# Side-chain requirements at a nanobody interface with ribosomal protein uS15

The target is uS15 from Roseiflexus castenholzii, a protein of the small ribosomal subunit. The site considered here spans several of its helices and the loop at its C-terminus, and the binder is a nanobody (VHH). All structures and binding effects described here are computed, not measured.

Target sequence: MALEKDEKTAIITDYQIHSSDTGSPQVQVALLTERINGLIEHLKVHPHDHHSRRGLLKLVGRRRRLLAYLASKDKDAYRKLIDSLGLRR

Starting nanobody: QVQLVESGGGLVQPGGSLRLSCAASGFVFSIIDMNWVRQPPGKGLEWVSAIAAGSGITYYADSVEGRFTIIRDNDKKMVYLQMTSLKTEDTAVYYCARVVIDVDDVSKPTLDPEGQGTQVTVSS

The two are predicted to dock like this:
């Protein structure tokens, strides 16, 4: 999908300036966050799209699991990641 | 480290124009919704405008719609507020702010105005 391709490239490039890792939990969380934010925006326009809402909840759960893993391994990397992605607990 | 640096404020006459700039760093700018808020003298913060990261859809408070335009540039990590037809009521310190979303509850966004702001004074 053309829009997602350009957005994915921008996210990976921006994050890679701060990290040499392209497959890490940090990159996976960043990509999930872009997808989640896109679905949040979509559901503002289409509030009754239950298929997309279910997809959103699945992605939020997956992101939560990766963030919990990162927090258990490296608390400082966890804090930096959520700050850089505009997330809070 | 998250930083938001506002600039472009000044003294203008009613009916004048200004363009505010906000330089962003320390976060993944391209996926985060950006806003302008303002603080008139002796008052609290007042929401002005927003621009969505993905769709680029813009939103305005009724008091500024038709006069102000919010613009983002993801390559330069900049947000702008083009202000025209300025009124004395527009006098305020203007801040840019990023949207911060709860990890577990994506329905609870907050605004994070972390910069020093830029003063806009509209006076004869």
């Amino acid at each position: 999908m053309a829009l997602e391709k350009d957005e994915k490239t921008a996210i990976i490039t921006d994050y890679q300036i701060h990290s040499s890792d392209t497959g890490s939990p940090q990159v996976q969380v960043a990509l999930l966050t872009e997808r989640i934010n896109g679905l949040i925006e979509h559901l503002k326009v289409h509030p009754h799209d239950h298929h997309s809402r279910r997809g959103l909840l699945k992605l939020v759960g997956r992101r939560r699991r990766l963030l919990a893993y990162l927090a258990s391994k490296d608390k400082d990397a966890y804090r930096k990641l959520i700050d850089s992605l505009g997330l809070r607990r | 480290q998250v930083q938001l640096v506002e600039s472009g404020g000044g003294l203008v006459q009613p009916g004048g124009s200004l363009r505010l700039s906000c330089a962003a760093s320390g976060f993944v700018f391209s996926i985060i919704d950006m806003n302008w808020v303002r603080q008139p003298p002796g008052k609290g913060l007042e929401w002005v405008s927003a621009i969505a990261a993905g769709s680029g859809i813009t939103y305005y408070a009724d008091s500024v719609e038709g006069r102000f335009t919010i613009i983002r540039d993801n390559d330069k990590k900049m947000v702008y507020l083009q202000m025209t037809s300025l009124k004395t009521e527009d006098t305020a310190v203007y801040y840019c702010a990023r949207v911060v979303i709860d990890v577990d509850d994506v329905s609870k966004p907050t605004l994070d105005p972390e910069g020093q702001g830029t003063q806009v004074t509209v006076s004869s």

Residues are numbered sequentially along each chain, not by an antibody scheme. In the starting model, the binder's first complementarity-determining region (CDR1) lies against target E34, N37, S84 and L85, while CDR2 reaches target E41. CDR3 pairs with the backbone of the target's tail at G86 and R88 and extends to I40, R64 and L67. Each round modifies the parent sequence, meaning the best design up to that point, and is compared with it.

## CDR1 and CDR2 against the target helices

Round 1 combines D33W and G54Y, and the design scores slightly above the parent sequence. Binder D33 only grazes target K44, whereas W33 rests against E41 and K44 and hydrogen-bonds to E41. Binder G54 has no lasting contact, but Y54 covers target M1, N37, G38 and E41, and hydrogen-bonds to the backbone of E34. The binder backbone at 53 and 54 also bonds to E41, although I31 and I32 lose some packing. Covering the helix with aromatic rings and removing an acid near E41 may both help, but their effects cannot be separated here. Both changes are kept.

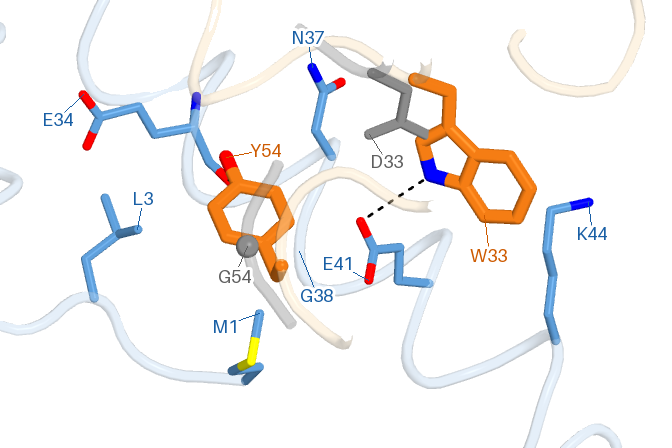
D33W and G54Y, with old side chains in gray, new ones in orange and target residues, including E34, N37, G38, E41 and K44, in blue. Only one of the repeated predictions is pictured each time, with dashes for its possible hydrogen bonds; some don't hold up in repeat predictions, and the text doesn't count them.

In round 2, V28T makes the modelled interaction much weaker. Binder V28 sits against target Y15 and L85 and shares a backbone hydrogen bond with S84. T28 holds none of these contacts, and the pose shifts, separating binder F27 from S84 and breaking the bonds from I31 to target N37 and from W33 to target E41. Threonine is nearly valine's shape, with a hydroxyl in place of a methyl, so polarity at a hydrophobic contact is the likely cause. Valine stays.

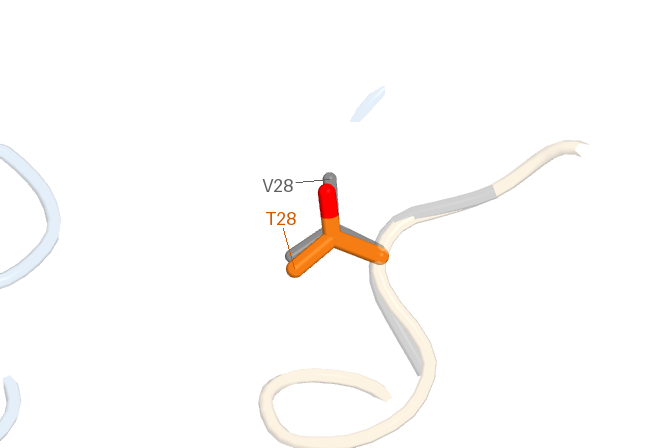
V28T, with the old binder overlaid on the new pose and no target residue near enough to draw.

## CDR3 and its base

Round 3 introduces P109W, which the model finds more likely to bind. Neither residue makes a stable contact with the target. Elsewhere, the backbone of binder V103 gains a hydrogen bond to target R63, and binder D102 loses its salt bridge to R88. Replacing a rigid proline may let the loop settle differently, but direct contacts do not explain the gain. W109 joins the parent sequence.

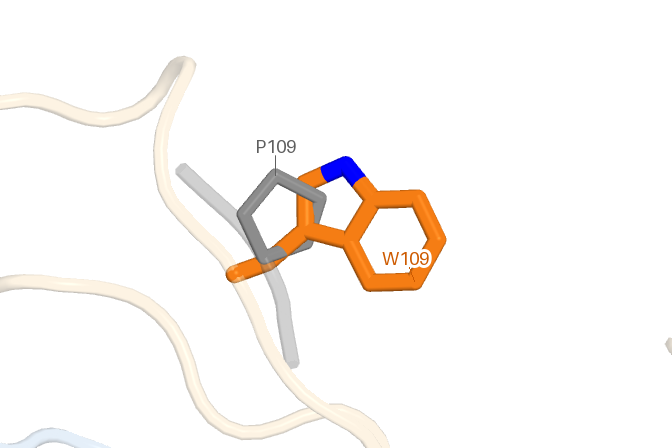
P109W, with no target residue within drawing distance.

Round 4 pairs V103I with L111I and scores below the parent sequence. Binder V103 lies among target L67, L87, R88 and R89; I103 keeps most of this packing and adds R64, but loses R89 and the backbone bond to R63. Binder position 111 has no persistent contact in either form. The nanobody shifts, costing CDR1 its contacts with target S84 and the packing of V28 against L85. Either change could be responsible, and neither is kept.

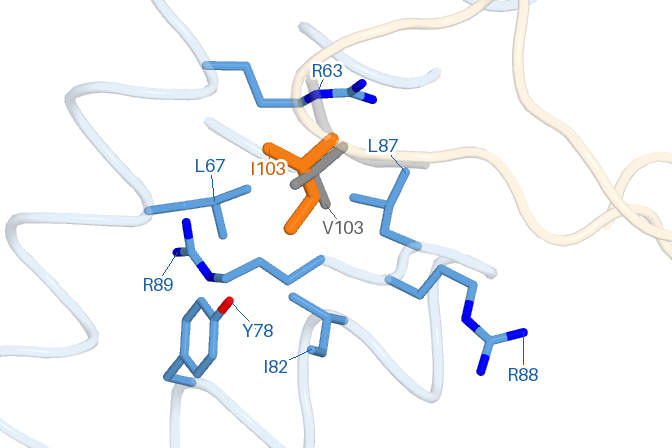
V103I among target R63, L67, Y78, I82 and L87 to R89.

## CDR1 beside target Y15 and S84

With V28I in round 5, the modelled interaction is essentially unchanged. Isoleucine reproduces valine's contacts with target Y15 and L85 and its backbone bond to S84. Binder I31 gains contact with target I11, and binder D112 forms a salt bridge with R88, to no net benefit. The site appears to accept an extra carbon without rewarding it, and V28 is retained.

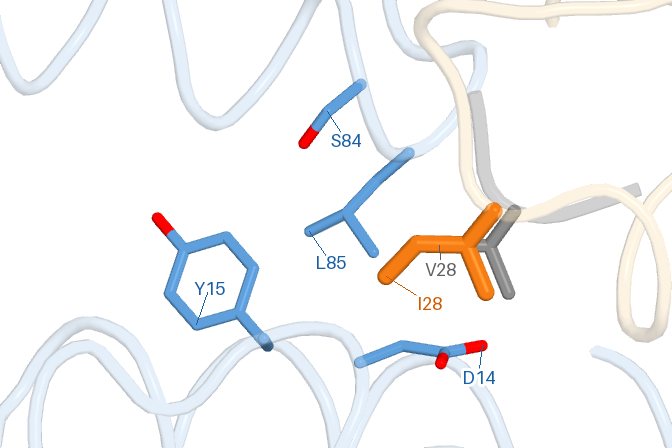
V28I beside target D14, Y15, S84 and L85.

Round 6 tests V28S, and the design is far less likely to bind, by the model. Like threonine, serine loses the contacts with target Y15, S84 and L85. The pose again moves, and the same hydrogen bonds to target N37 and E41 disappear. This repetition suggests that nonpolar packing at binder position 28 holds the surrounding loop in place. The change is discarded.

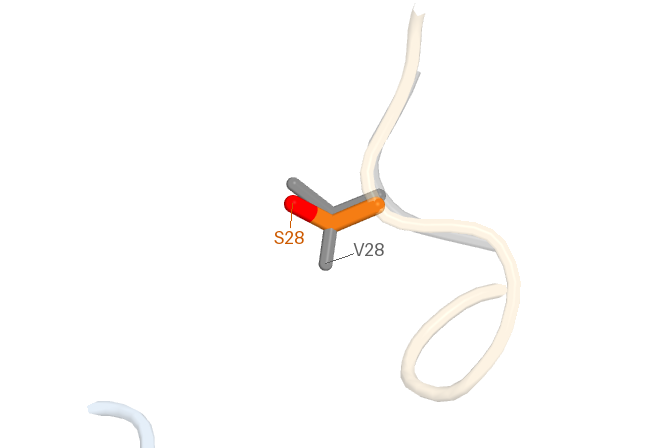
V28S, with the old binder superimposed on the new pose and no target residue close enough to show.

Round 7 makes two changes, V28K and Y54K, and scores about level with the parent sequence. Binder K28 gives up target L85 but keeps Y15 and the backbone bond to S84, and adds a salt bridge to D14. Its long hydrocarbon stem plausibly stands in for valine as the short hydroxyl side chains cannot. Binder K54 loses the tyrosine's packing and its bond to target E34, keeping only the backbone bond to E41. A gain at one position may offset a loss at the other, or both may be nearly neutral. Neither is adopted.

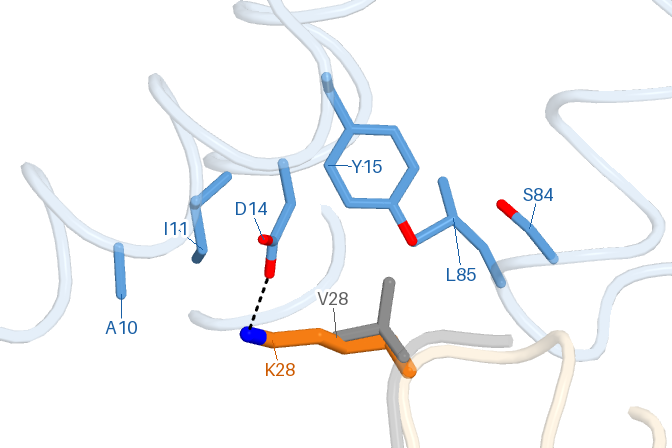
V28K with target A10, I11, D14, Y15, S84 and L85.

## CDR3 at the target's tail, and the helix around I40 and E41

In round 8, I101Q and V103N together make the modelled interaction far weaker. Both binder positions keep their backbone pairing with the target's tail, and Q101 even adds hydrogen bonds to N37 and R63 and contact with L87. N103 still touches target L67 but loses valine's packing against L87, R88 and R89. A polar amide must shed water to enter such a site, and the new bonds may not repay that cost, though neither change is tested alone. The parent sequence stands.

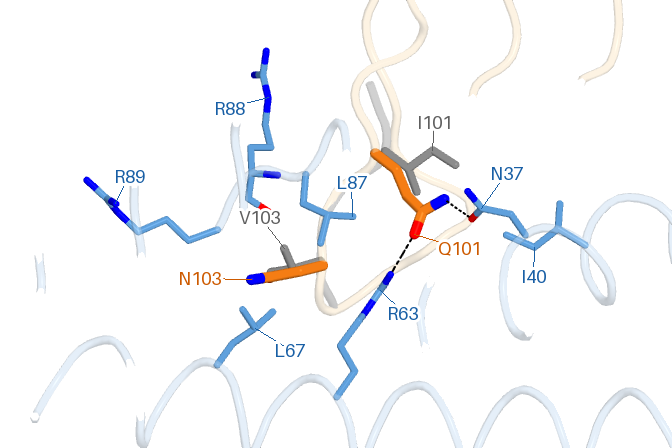
I101Q and V103N with target N37, I40, R63, L67 and L87 to R89.

Round 9 introduces V106P, leaving the design about as likely to bind, by the model. Proline lies against target I40 just as valine does, so either compact nonpolar residue seems to suit the position. Binder Y54 and S55 pick up contacts at the target's N-terminus, while V103 loses touch with L67. The change is not taken up in this round.

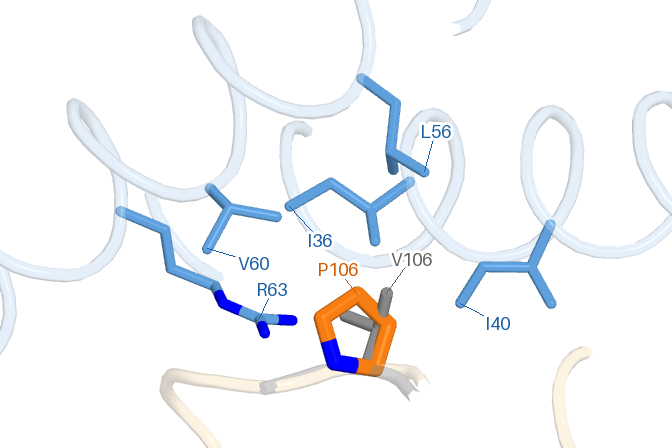
V106P near target I36, I40, L56, V60 and R63.

Round 10, combining Y54S and V106L, scores far below the parent sequence. Binder S54 hydrogen-bonds to target E41 but lacks the ring that covers E34, N37 and G38. Binder L106 reaches target L56 as well as I40, while V103 stops packing against R88. Since round 7 loses the same ring with little net effect, its absence may not be the whole explanation; the larger leucine could also disturb CDR3. Both changes are dropped.

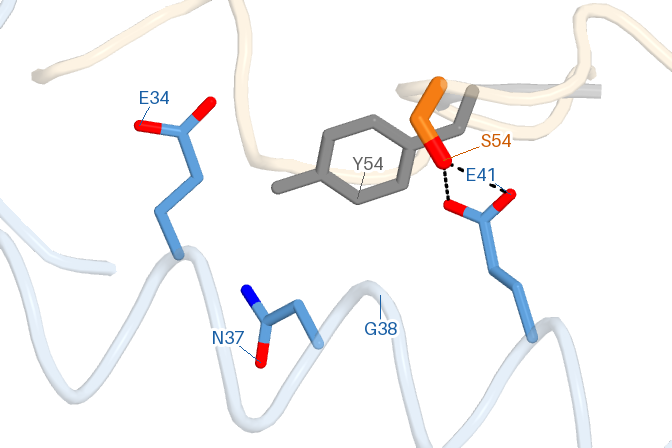
Y54S facing target E34, N37, G38 and E41.

Round 11 brings together T58K, V103I and V106P, and the modelled interaction gets slightly stronger. Binder position 58 has no sustained contact before or after. I103 loses target R89 but preserves the packing against L67, L87 and R88 and the backbone bonds to R63 and R88. P106 meets target L56 and V60 in addition to the I40 that valine reaches. V103I scores lower alongside L111I and V106P is neutral alone, so the gain may depend on the combination or on an indirect effect of K58. All three are carried forward.

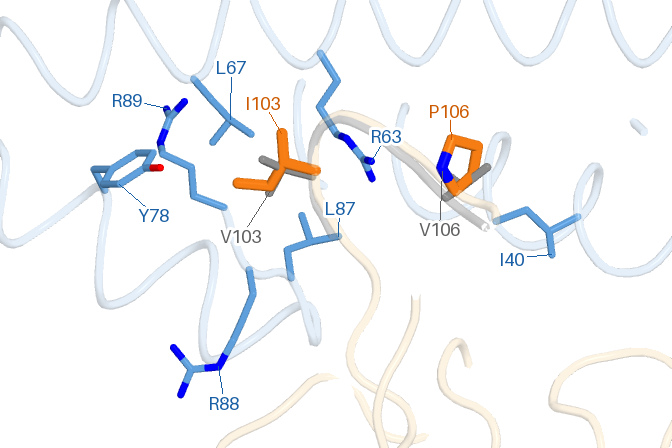
V103I and V106P with target I40, R63, L67, Y78 and L87 to R89.

With D102Y and I103D in round 12, the model rates binding far less likely. Binder Y102 rests against target R88, which D102 only brushes. D103, however, loses isoleucine's packing and backbone bonds, and merely skims target V60, R63 and R64. The pose shifts, and CDR1 loses its contacts with S84 and that of V28 with Y15. A carboxylate is probably too costly to bury beside target L67 and L87, even with arginines nearby, although the tyrosine may contribute. The pair is rejected.

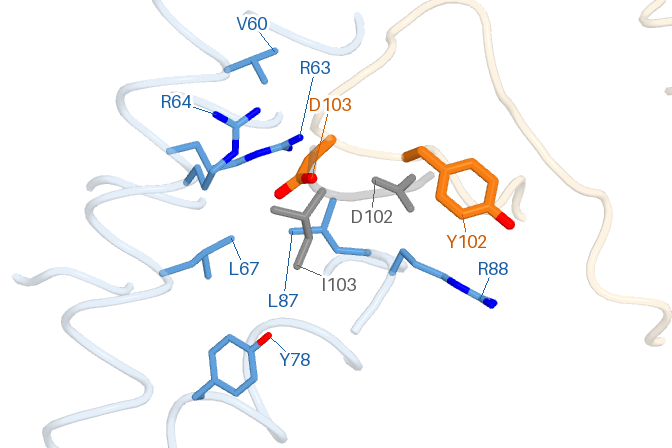
D102Y and I103D among target residues including R63, R64, L67, L87 and R88.

Round 13 applies Y54G and S55T and scores slightly below the parent sequence. Binder T55 makes the same hydrogen bonds to target E41 as serine, and G54 keeps its backbone bond there. The tyrosine's packing along the helix and its bond to target E34 vanish, while binder I32 regains L85. The small decline suggests that the ring is useful but dispensable. Y54 and S55 remain.

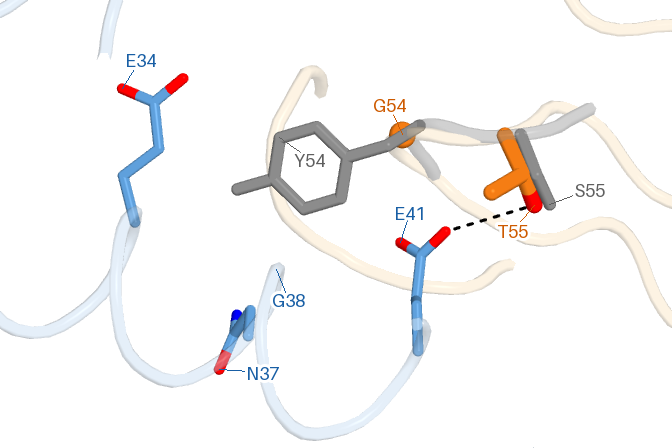
Y54G and S55T beside target E34, N37, G38 and E41.

In round 14, P106W weakens the modelled interaction. Tryptophan keeps proline's contacts with target I40, L56 and V60 and adds L57, and binder R98 gains a salt bridge to D83. These added contacts do not account for the decline. Taken with valine, proline and leucine, the result suggests that bulk is unwelcome at this point in the loop. Proline is retained.

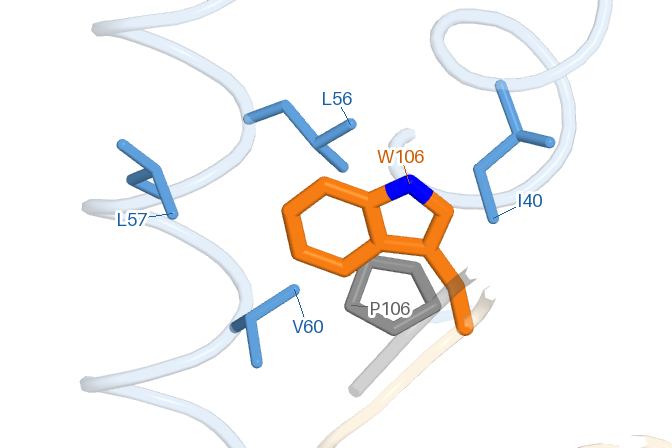
P106W against target I40, L56, L57 and V60.

## The interface as a whole

The best design is that of round 11, which carries D33W, G54Y, T58K, V103I, V106P and P109W and scores far above the starting nanobody.

Final sequence: QVQLVESGGGLVQPGGSLRLSCAASGFVFSIIWMNWVRQPPGKGLEWVSAIAAYSGIKYYADSVEGRFTIIRDNDKKMVYLQMTSLKTEDTAVYYCARVVIDIDDPSKWTLDPEGQGTQVTVSS

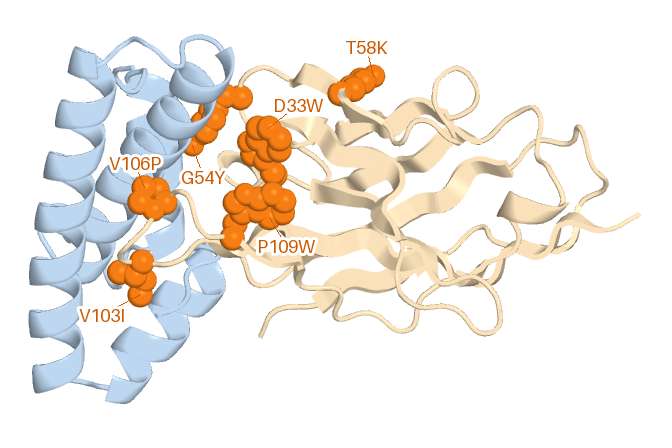
The whole final complex, with the target in pale blue, the binder in pale orange and side chains that differ from the start as orange spheres.

The confidently predicted interface rests on three regions. At the target's tail, the predictions favor backbone pairing of binder positions 101 and 103 with G86 and R88, with valine or isoleucine at 103 against target L67 and L87. Nearby, binder D104 forms a salt bridge with target R64, and a compact proline or valine at 106 suits target I40. In CDR1, they favor a side chain at 28 with enough hydrocarbon to lie against target Y15 and preserve the backbone bond to S84: valine, isoleucine or, in the one pairing tested, lysine. Around target E41, they modestly favor the aromatic pair W33 and Y54, alongside hydrogen bonds from binder positions 53 to 55. Tryptophan is also preferred to proline at binder position 109, apparently for indirect reasons.

The predictions disfavor small hydroxyl side chains at binder position 28, bulk at 106 and, on the evidence of paired changes, polar or acidic residues at 103. Additional contacts do not by themselves improve predicted binding, and every variant that shifts the pose scores below its parent sequence.